The starting design is a 118-residue nanobody set against a Roadblock/LAMTOR2 domain-containing protein from Ochrophyta. Nothing here has been made or tested; the structures and the effects on binding are all predictions.

Target sequence: MSGNQANEVDEVIKELKKNKGFHGFVIMNNDGIVIRHEQMEYKTAVHHAYLVLDLCAKAKDHIRQLFEAPENEVESLRLKTSFYEMIISQHGNFTLVVVQMEEAVIPKEAAAEAEEKKAE

Starting nanobody: QVQLVETGGGLVQPGGSLKLSCAASGSSLSDFKNGWYRQAPGKQRELVATMDADGDTNSEDSVKGRFTISRDNAKNTVYLQMNSLKPEDTAVYYCNASIISGKPEYYWGQGTQVTVSS

Computed backbone of the complex, before any changes:
Amino acid sequence: MSGNQANEVDEVIKELKKNKGFHGFVIMNNDGIVIRHEQMEYKTAVHHAYLVLDLCAKAKDHIRQLFEAPENEVESLRLKTSFYEMIISQHGNFTLVVVQMEEAVIPKEAAAEAEEKKAE
Amino acid sequence: QVQLVETGGGLVQPGGSLKLSCAASGSSLSDFKNGWYRQAPGKQRELVATMDADGDTNSEDSVKGRFTISRDNAKNTVYLQMNSLKPEDTAVYYCNASIISGKPEYYWGQGTQVTVSS
């Protein structure tokens, strides 16, 4: 991997960290080896890497069946669930997965305790 | 399993300063995203400031330049330095820590009251 590709990924990560929902990332190579991960346990990062590479391969296959070159290349994938979003992009021999999540919700118990103390 | 305890709240005059502490036990905070939130009576909870695992910080526009989040990994403690306090900053302040461990995991303290009043 060239130094330009590593710097490009770092710049993307720094820009994405400006979003309030940013919650870590995984970088893996084409063999599914985790190179870097943040704010995610390693076992979970490995699981993301495996599933994401399989998903990307299938997405590329499907898009190449829909369109002719050169308009048939997948540049990124974005998957959103009710509280979890991942943004997936590939840069040379590396795949970057960025996780974004909704703002954390204060637990009901903590809010109830605060109300009780005010009532004294 | 992470437990968080906030301290340092209290009554302060407008223009004053306070430093909140959030001591963690059970795990090192260095791998977590850390944050401070606040909730005033009758209002929705709002994010105040965050620190990513690598130390990068962000703060809300309403407190930018006045509040600073920091972390001391040796003490396993996250801080919120609050300067130039205004009555509008009156709220219960909560710290949190989060990490993706299979699914997203969120840990919260019980909160500390900050009151800004003359």

Numbering runs sequentially along each chain, not by an antibody scheme. In CDR1, K33 hydrogen-bonds to the backbone of target K20 and F22. In CDR2, D54 and D56 form salt bridges with target K17. CDR3 runs alongside the target, with I100 pairing backbone to backbone with target Q39 and E41. Each candidate is built on the best design so far, the reference, and compared with it.

## Candidate 1: D52N

D52, in CDR2, packs against target F22. In silico, D52N should raise affinity, and it is kept. Asparagine makes the same contact, so packing does not explain the gain; shedding a charge from an acidic loop near target E38 may.

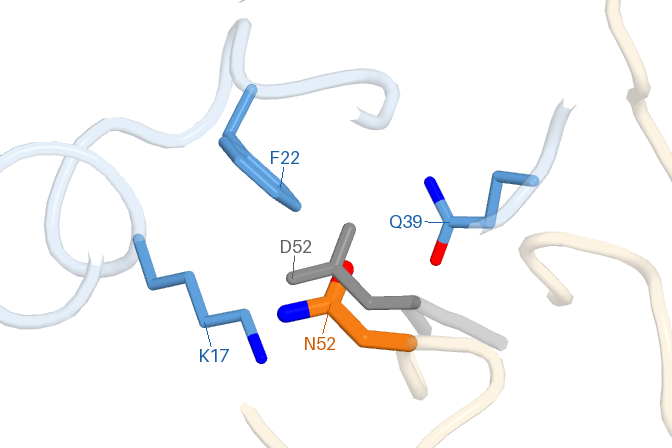
D52N near target K17, F22 and Q39, with the old side chain gray, the new one orange and target residues blue. The close-ups each come from a single predicted structure, whose polar contacts are dashed; the description keeps to bonds found in a majority of the models.

## Candidate 2: F32Y+K33R

In CDR1, F32 grazes target Q39, while K33 bonds to the backbone of target K20 and F22 and lies against H23 and Q39. For this variant, predicted binding grows stronger, and it becomes the reference.

Y32 remains peripheral and R33 keeps the backbone bonds. The pose shifts, bringing N52 against target Q39 and I100 against target H23, while S98 draws away from that histidine. Arginine's broad guanidinium group suits backbone carbonyls, though neither substitution is isolated.

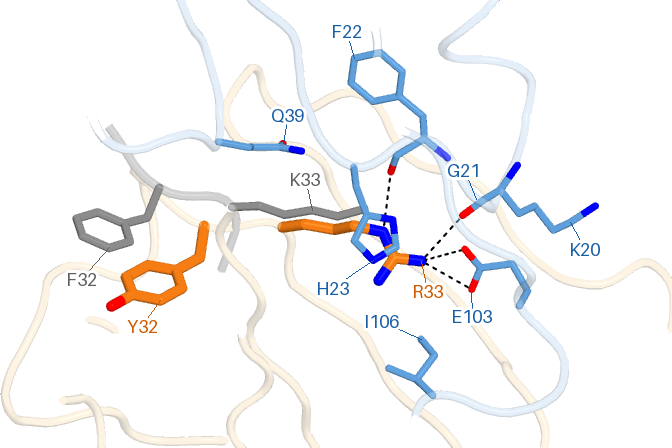
F32Y+K33R beside target K20, F22, H23 and Q39.

## Candidate 3: R33N

R33 holds the backbone of the target's K20–F22 loop and rests on target H23. Swap in R33N and the nanobody is predicted to bind far more weakly. No reliable pose emerges. Asparagine is probably too short to reach the loop, and it lacks the positive charge.

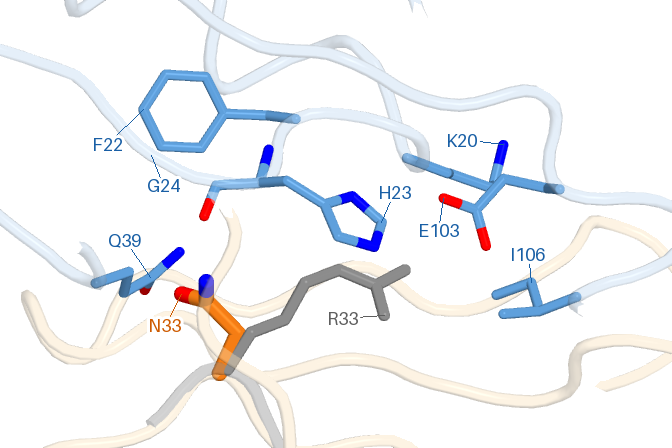
R33N laid onto the earlier pose, near target K20, F22 and H23.

## Candidate 4: Y32H+R33S+N58D+E105L

Besides peripheral Y32 and loop-binding R33, this alters N58, which bonds to the backbone of target K17 and packs on K20, and E105, which has no steady partner. With these substitutions, binding is likely to be much poorer. Again the placement is uncertain. Shortening residue 33 could suffice, judging by R33N, but the others may contribute.

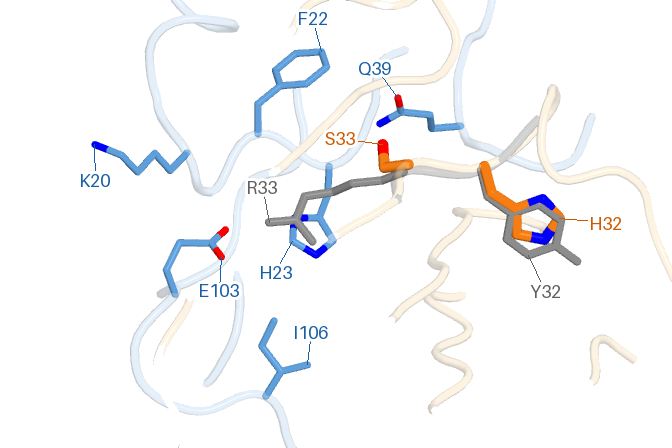
Y32H and R33S laid onto the earlier pose, near target K20, F22, H23 and Q39.

## Candidate 5: R33K+N52D+I100T+Y107K

R33 grips the target loop, N52 hydrogen-bonds to target Q39, and I100 nestles among target H23, G24, M40 and V99. Y107 has no regular contact. The combination is likely a setback for binding.

The pose moves. K33 bonds only to target K20, D52 loses target Q39 and F22, and T100 keeps only target M40 of its packing partners. Smaller, polar threonine probably fills that site poorly, but the two reversions cloud the blame.

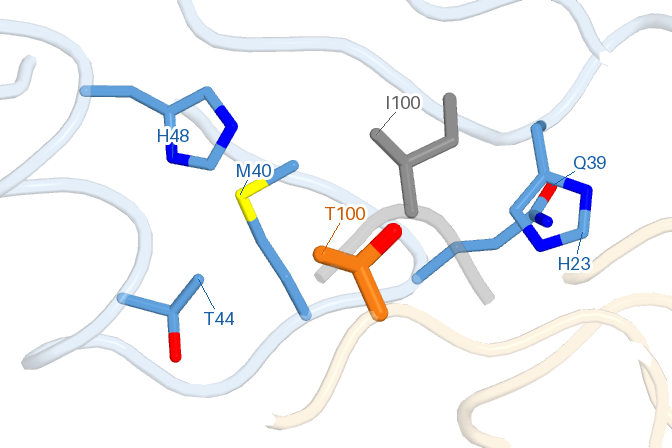
I100T near target H23, Q39 and M40, with the old binder laid onto the new pose.

## Candidate 6: Y32F+D54G+K103R+Y107R

D54 forms a salt bridge with target K17 but also sits near the like charge of target E38. Y32, K103 and Y107 touch little or nothing. According to the structural model, this set decreases binding.

G54 makes a backbone bond to target E38, D56 takes over the bridge to target K17, and I100 slips off target G24. The other new residues remain marginal. Glycine may loosen CDR2, though its effect is not isolated.

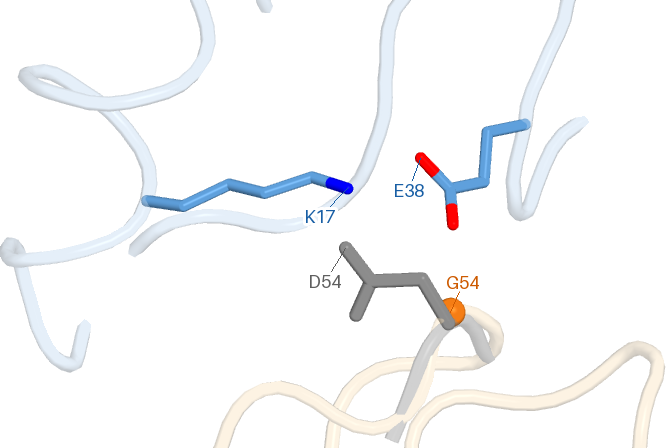
D54G beside target K17 and E38.

## Candidate 7: A53S+D56N+P104V+E105R

A53 lies on target Q39 and bonds to it through its backbone, D56 brushes target K17, P104 rests on target Y84, and E105 is unpaired. In silico, these substitutions should raise affinity, and all are carried forward.

S53 keeps alanine's contacts, N56 settles against target K17, V104 packs on target M101, and R105 forms a salt bridge with target E113. Reversing a charge beside this glutamate-rich helix is an attractive explanation, but the credit belongs to the group.

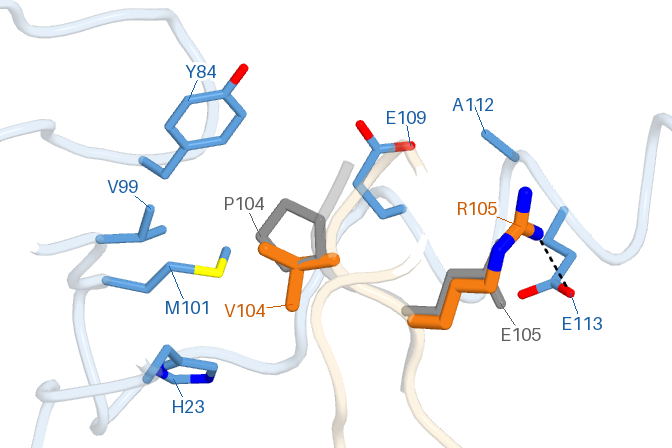
P104V and E105R near target Y84, M101 and E113.

## Candidate 8: R33L+K103R

In the new reference, R33 still bonds to the target loop, and K103 pairs with target E116. For this variant, computed binding weakens. Leucine packs on target H23 and Q39 but cannot hydrogen-bond through its side chain, and R103 loses the salt bridge. Either loss could matter; packing at 33 seems to preserve a pose that asparagine could not.

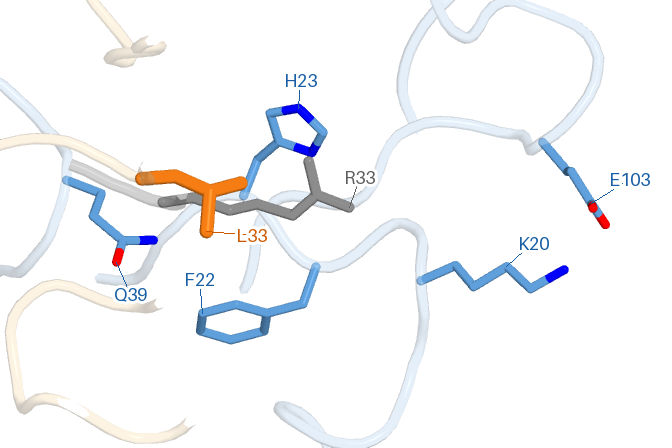
R33L near target K20, F22, H23 and Q39.

## Candidate 9: I100Y

I100 combines backbone pairing with side-chain packing on target H23, G24, M40 and V99. Put tyrosine there and the nanobody is expected to end up a far weaker binder.

The pairing survives, but the ring leaves target H23 and G24 for T44 and H48, hydrogen-bonding to the latter. Elsewhere, R33 loses its bond to target F22, and N52 its bond to target Q39. The ring seems too large to fit without disturbing the other loops.

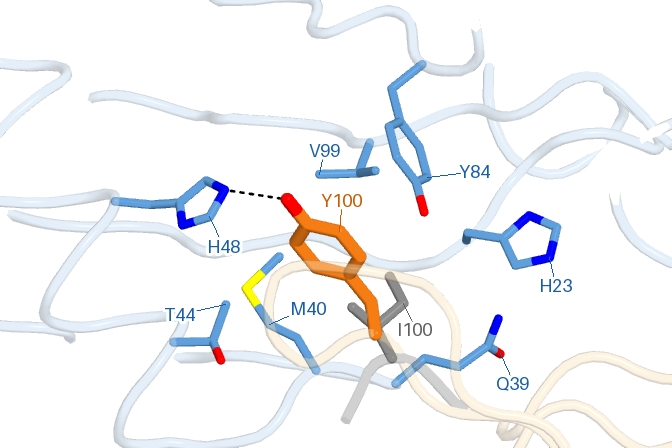
I100Y among target H23, M40, T44, H48 and V99.

## Candidate 10: S98Y

S98, in CDR3, only skims target H23. If S98Y is made, binding is likely to be much poorer. No dependable pose is found, so crowding is only an inference, but a residue with little contact need not have room to grow.

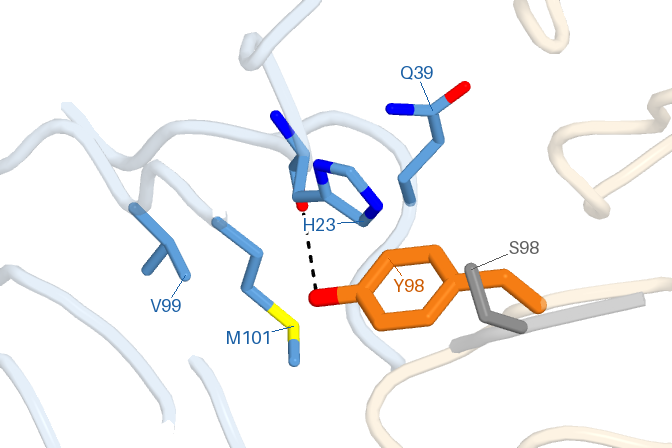
S98Y near target H23, Q39, V99 and M101.

## Candidate 11: G102R+Y106P

G102 makes a backbone bond to target T44, and Y106 packs on and hydrogen-bonds to target H23. For binding, the pair is likely a wash, and the reference stands. R102 hardly reaches target T44, P106 lies on target P107, and S101 loses its bond to target E41. The contacts do not explain why these losses are tolerated.

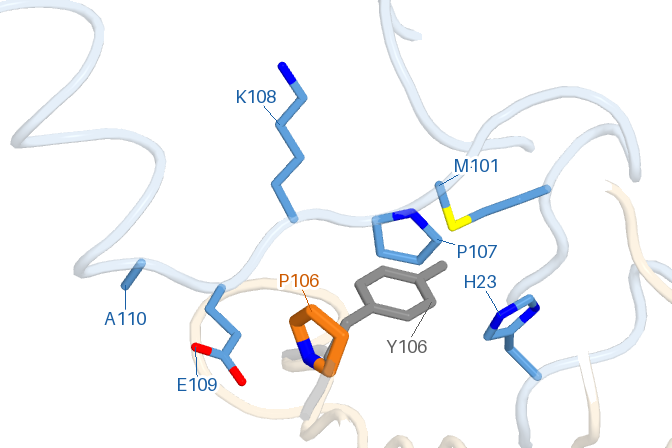
Y106P near target H23, M101 and P107.

## Candidate 12: S53K

S53 sits against target Q39 and bonds to it through its backbone. According to the structural model, S53K leaves binding essentially unaffected, and it is not adopted. Lysine keeps the bond and lies along target E38 without forming a salt bridge. The backbone probably does the main work here.

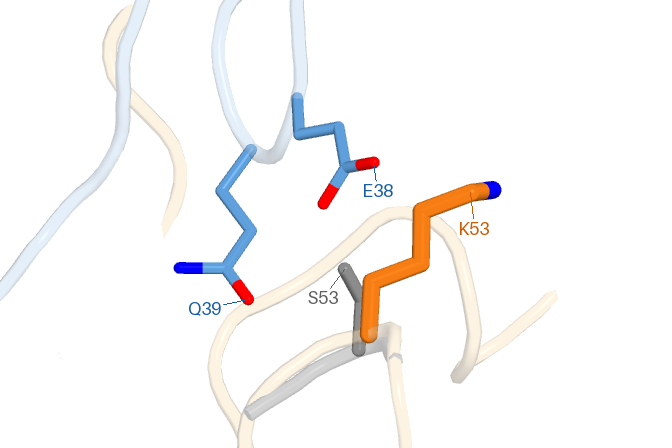
S53K beside target E38 and Q39.

## Candidate 13: N58K+Y106F

N58 bonds to the backbone of target K17, and Y106 to target H23. In silico, this pair should lower affinity.

K58 switches to the backbone of target K18. F106 packs more widely, on target H23, M101, I106 and E109, but loses the hydrogen bond, and N52 loses its bond to target Q39. The missing bonds may be responsible, as may a lysine placed among target lysines.

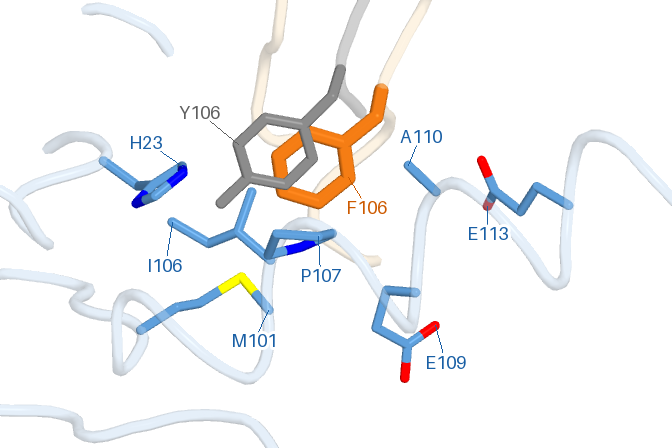
Y106F among target H23, M101, I106 and E109.

## Candidate 14: N58Q+I100F

N58 holds target K17 and K20, while I100 fills the site by target H23 and G24. For this variant, predicted binding falls sharply.

Q58 loses the bond to target K17. F100, like tyrosine, turns toward target T44 and H48, and the bonds from N52 and G102 disappear. The resemblance points to ring size rather than tyrosine's hydroxyl, although N58Q may add to the cost.

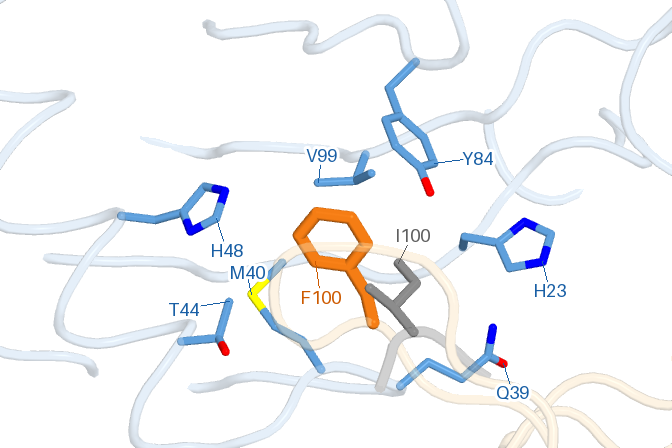
I100F among target H23, M40, T44, H48 and Y84.

## Candidate 15: Y106H

Y106 rests on target H23 and hydrogen-bonds to it. Swap in histidine alone and the model gives a weaker binder. H106 leaves target H23 and packs on E109. Losing that contact plausibly costs something, though the proline in candidate 11 suggests it is not indispensable.

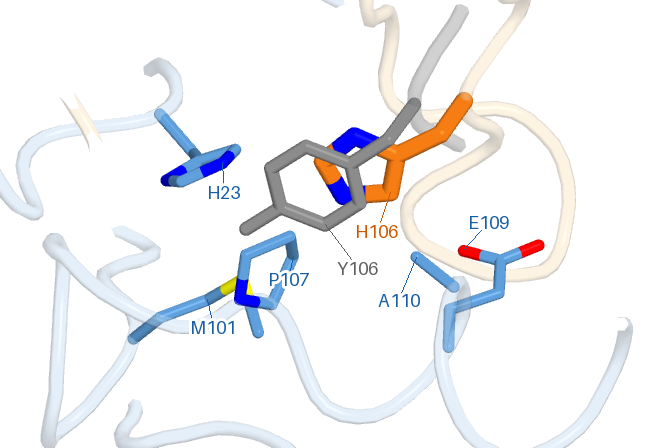
Y106H near target H23 and E109.

## Candidate 16: D31E+K103R+R105D+Y106N

D31 grazes target Q39, K103 and R105 pair with target E116 and E113, and Y106 engages target H23. With these changes, binding is likely to be poorer.

E31 stays peripheral, R103 pairs with target E109 instead, D105 finds no partner, and N106 moves to target P107. An acid facing the acidic helix and the lost tyrosine are both plausible causes.

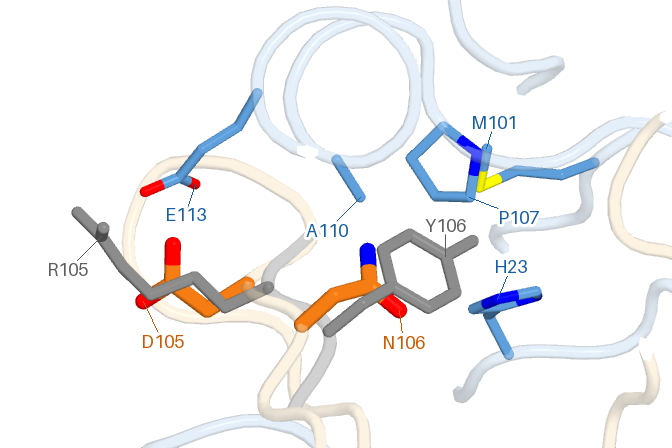
R105D and Y106N near target H23, P107 and E113.

## Candidate 17: Y32V+V104P

Y32 just reaches target Q39, and V104 packs on target M101. The pair is likely to make little difference to binding, and is not kept. Both replacements reproduce the old contacts, suggesting that tyrosine and valine contributed little to the earlier gains.

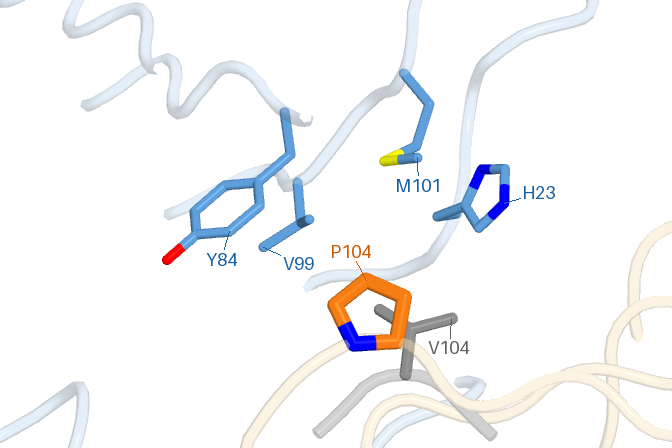
V104P near target Y84, V99 and M101.

## Candidate 18: N52D+S53G+N58K+K103R

N52 and S53 engage target Q39, N58 holds target K17, and K103 pairs with target E116. According to the structural model, this set greatly decreases binding.

D52 gains a salt bridge with target K17 but leaves F22 and Q39 and approaches the negative charge of E38, consistent with the first candidate. G53 bonds to target E38 and Q39, K58 shifts to target K18, and R103 is unpaired. The cost cannot be apportioned.

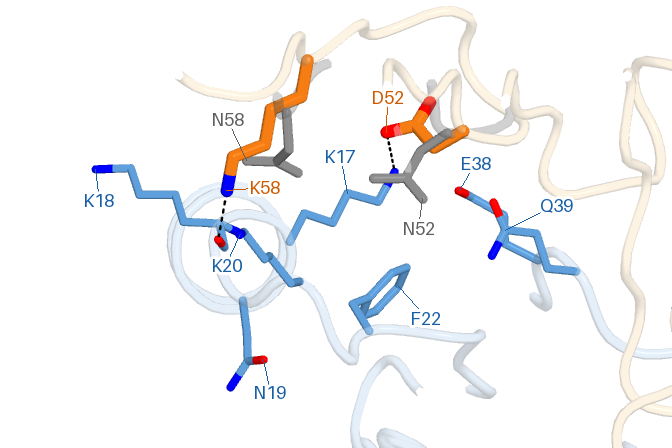
N52D and N58K near target K17, K18, F22, E38 and Q39.

## Candidate 19: R33K+S53K+N58E+R105K

R33 holds the target loop and H23, S53 meets target Q39, N58 bonds to target K17, and R105 pairs with target E113. In silico, these substitutions should lower affinity substantially.

K33 keeps its backbone bonds but leaves target H23. E58 loses its bond and forms no salt bridge with the neighboring target lysines, and K105 loses target E113. K53 lies on target E38, as when it was tolerated alone, so suspicion falls on the other three.

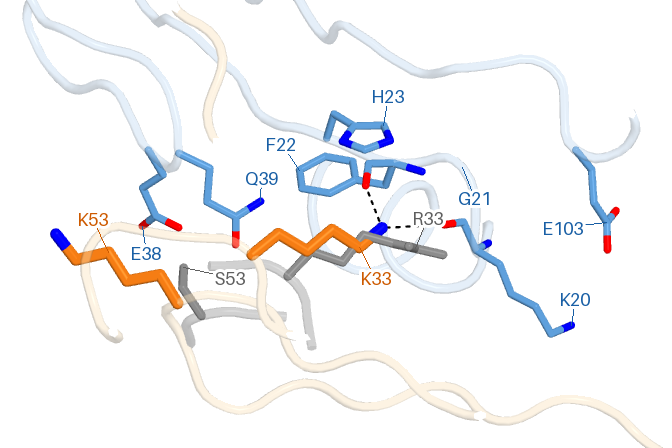
R33K and S53K near target K20, F22, H23, E38 and Q39.

## What this target wants

The best design is candidate 7, carrying F32Y+K33R+D52N+A53S+D56N+P104V+E105R. It has a confidently modelled interface and is predicted to bind far better than the start.

Final nanobody: QVQLVETGGGLVQPGGSLKLSCAASGSSLSDYRNGWYRQAPGKQRELVATMNSDGNTNSEDSVKGRFTISRDNAKNTVYLQMNSLKPEDTAVYYCNASIISGKVRYYWGQGTQVTVSS

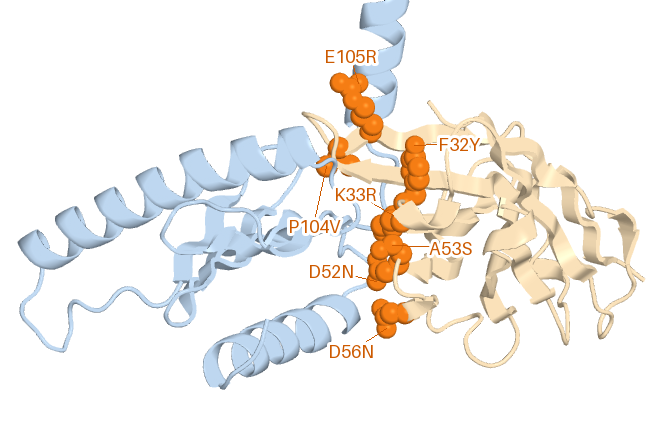
The final complex, with the target pale blue, the binder pale orange and the side chains that differ from the start as orange spheres.

The predictions favor a long, positive hydrogen-bond donor at binder position 33, preferably arginine, reaching the backbone of target K20 and F22. They favor isoleucine at 100, filling the site formed by target H23, G24, M40 and V99 while its backbone pairs with target Q39 and E41. Neutral asparagine suits 52, beside target F22 and Q39, and tyrosine at 106 is a good partner for target H23.

On evidence from combined substitutions only, they also favor D54 and N58 toward target K17, and K103 and R105 toward target E116 and E113. Binder positions 32, 53 and 104 appear more forgiving. The changes to avoid are short polar residues at 33, aromatic rings at 100, bulk at 98, and acids at 52 or 105.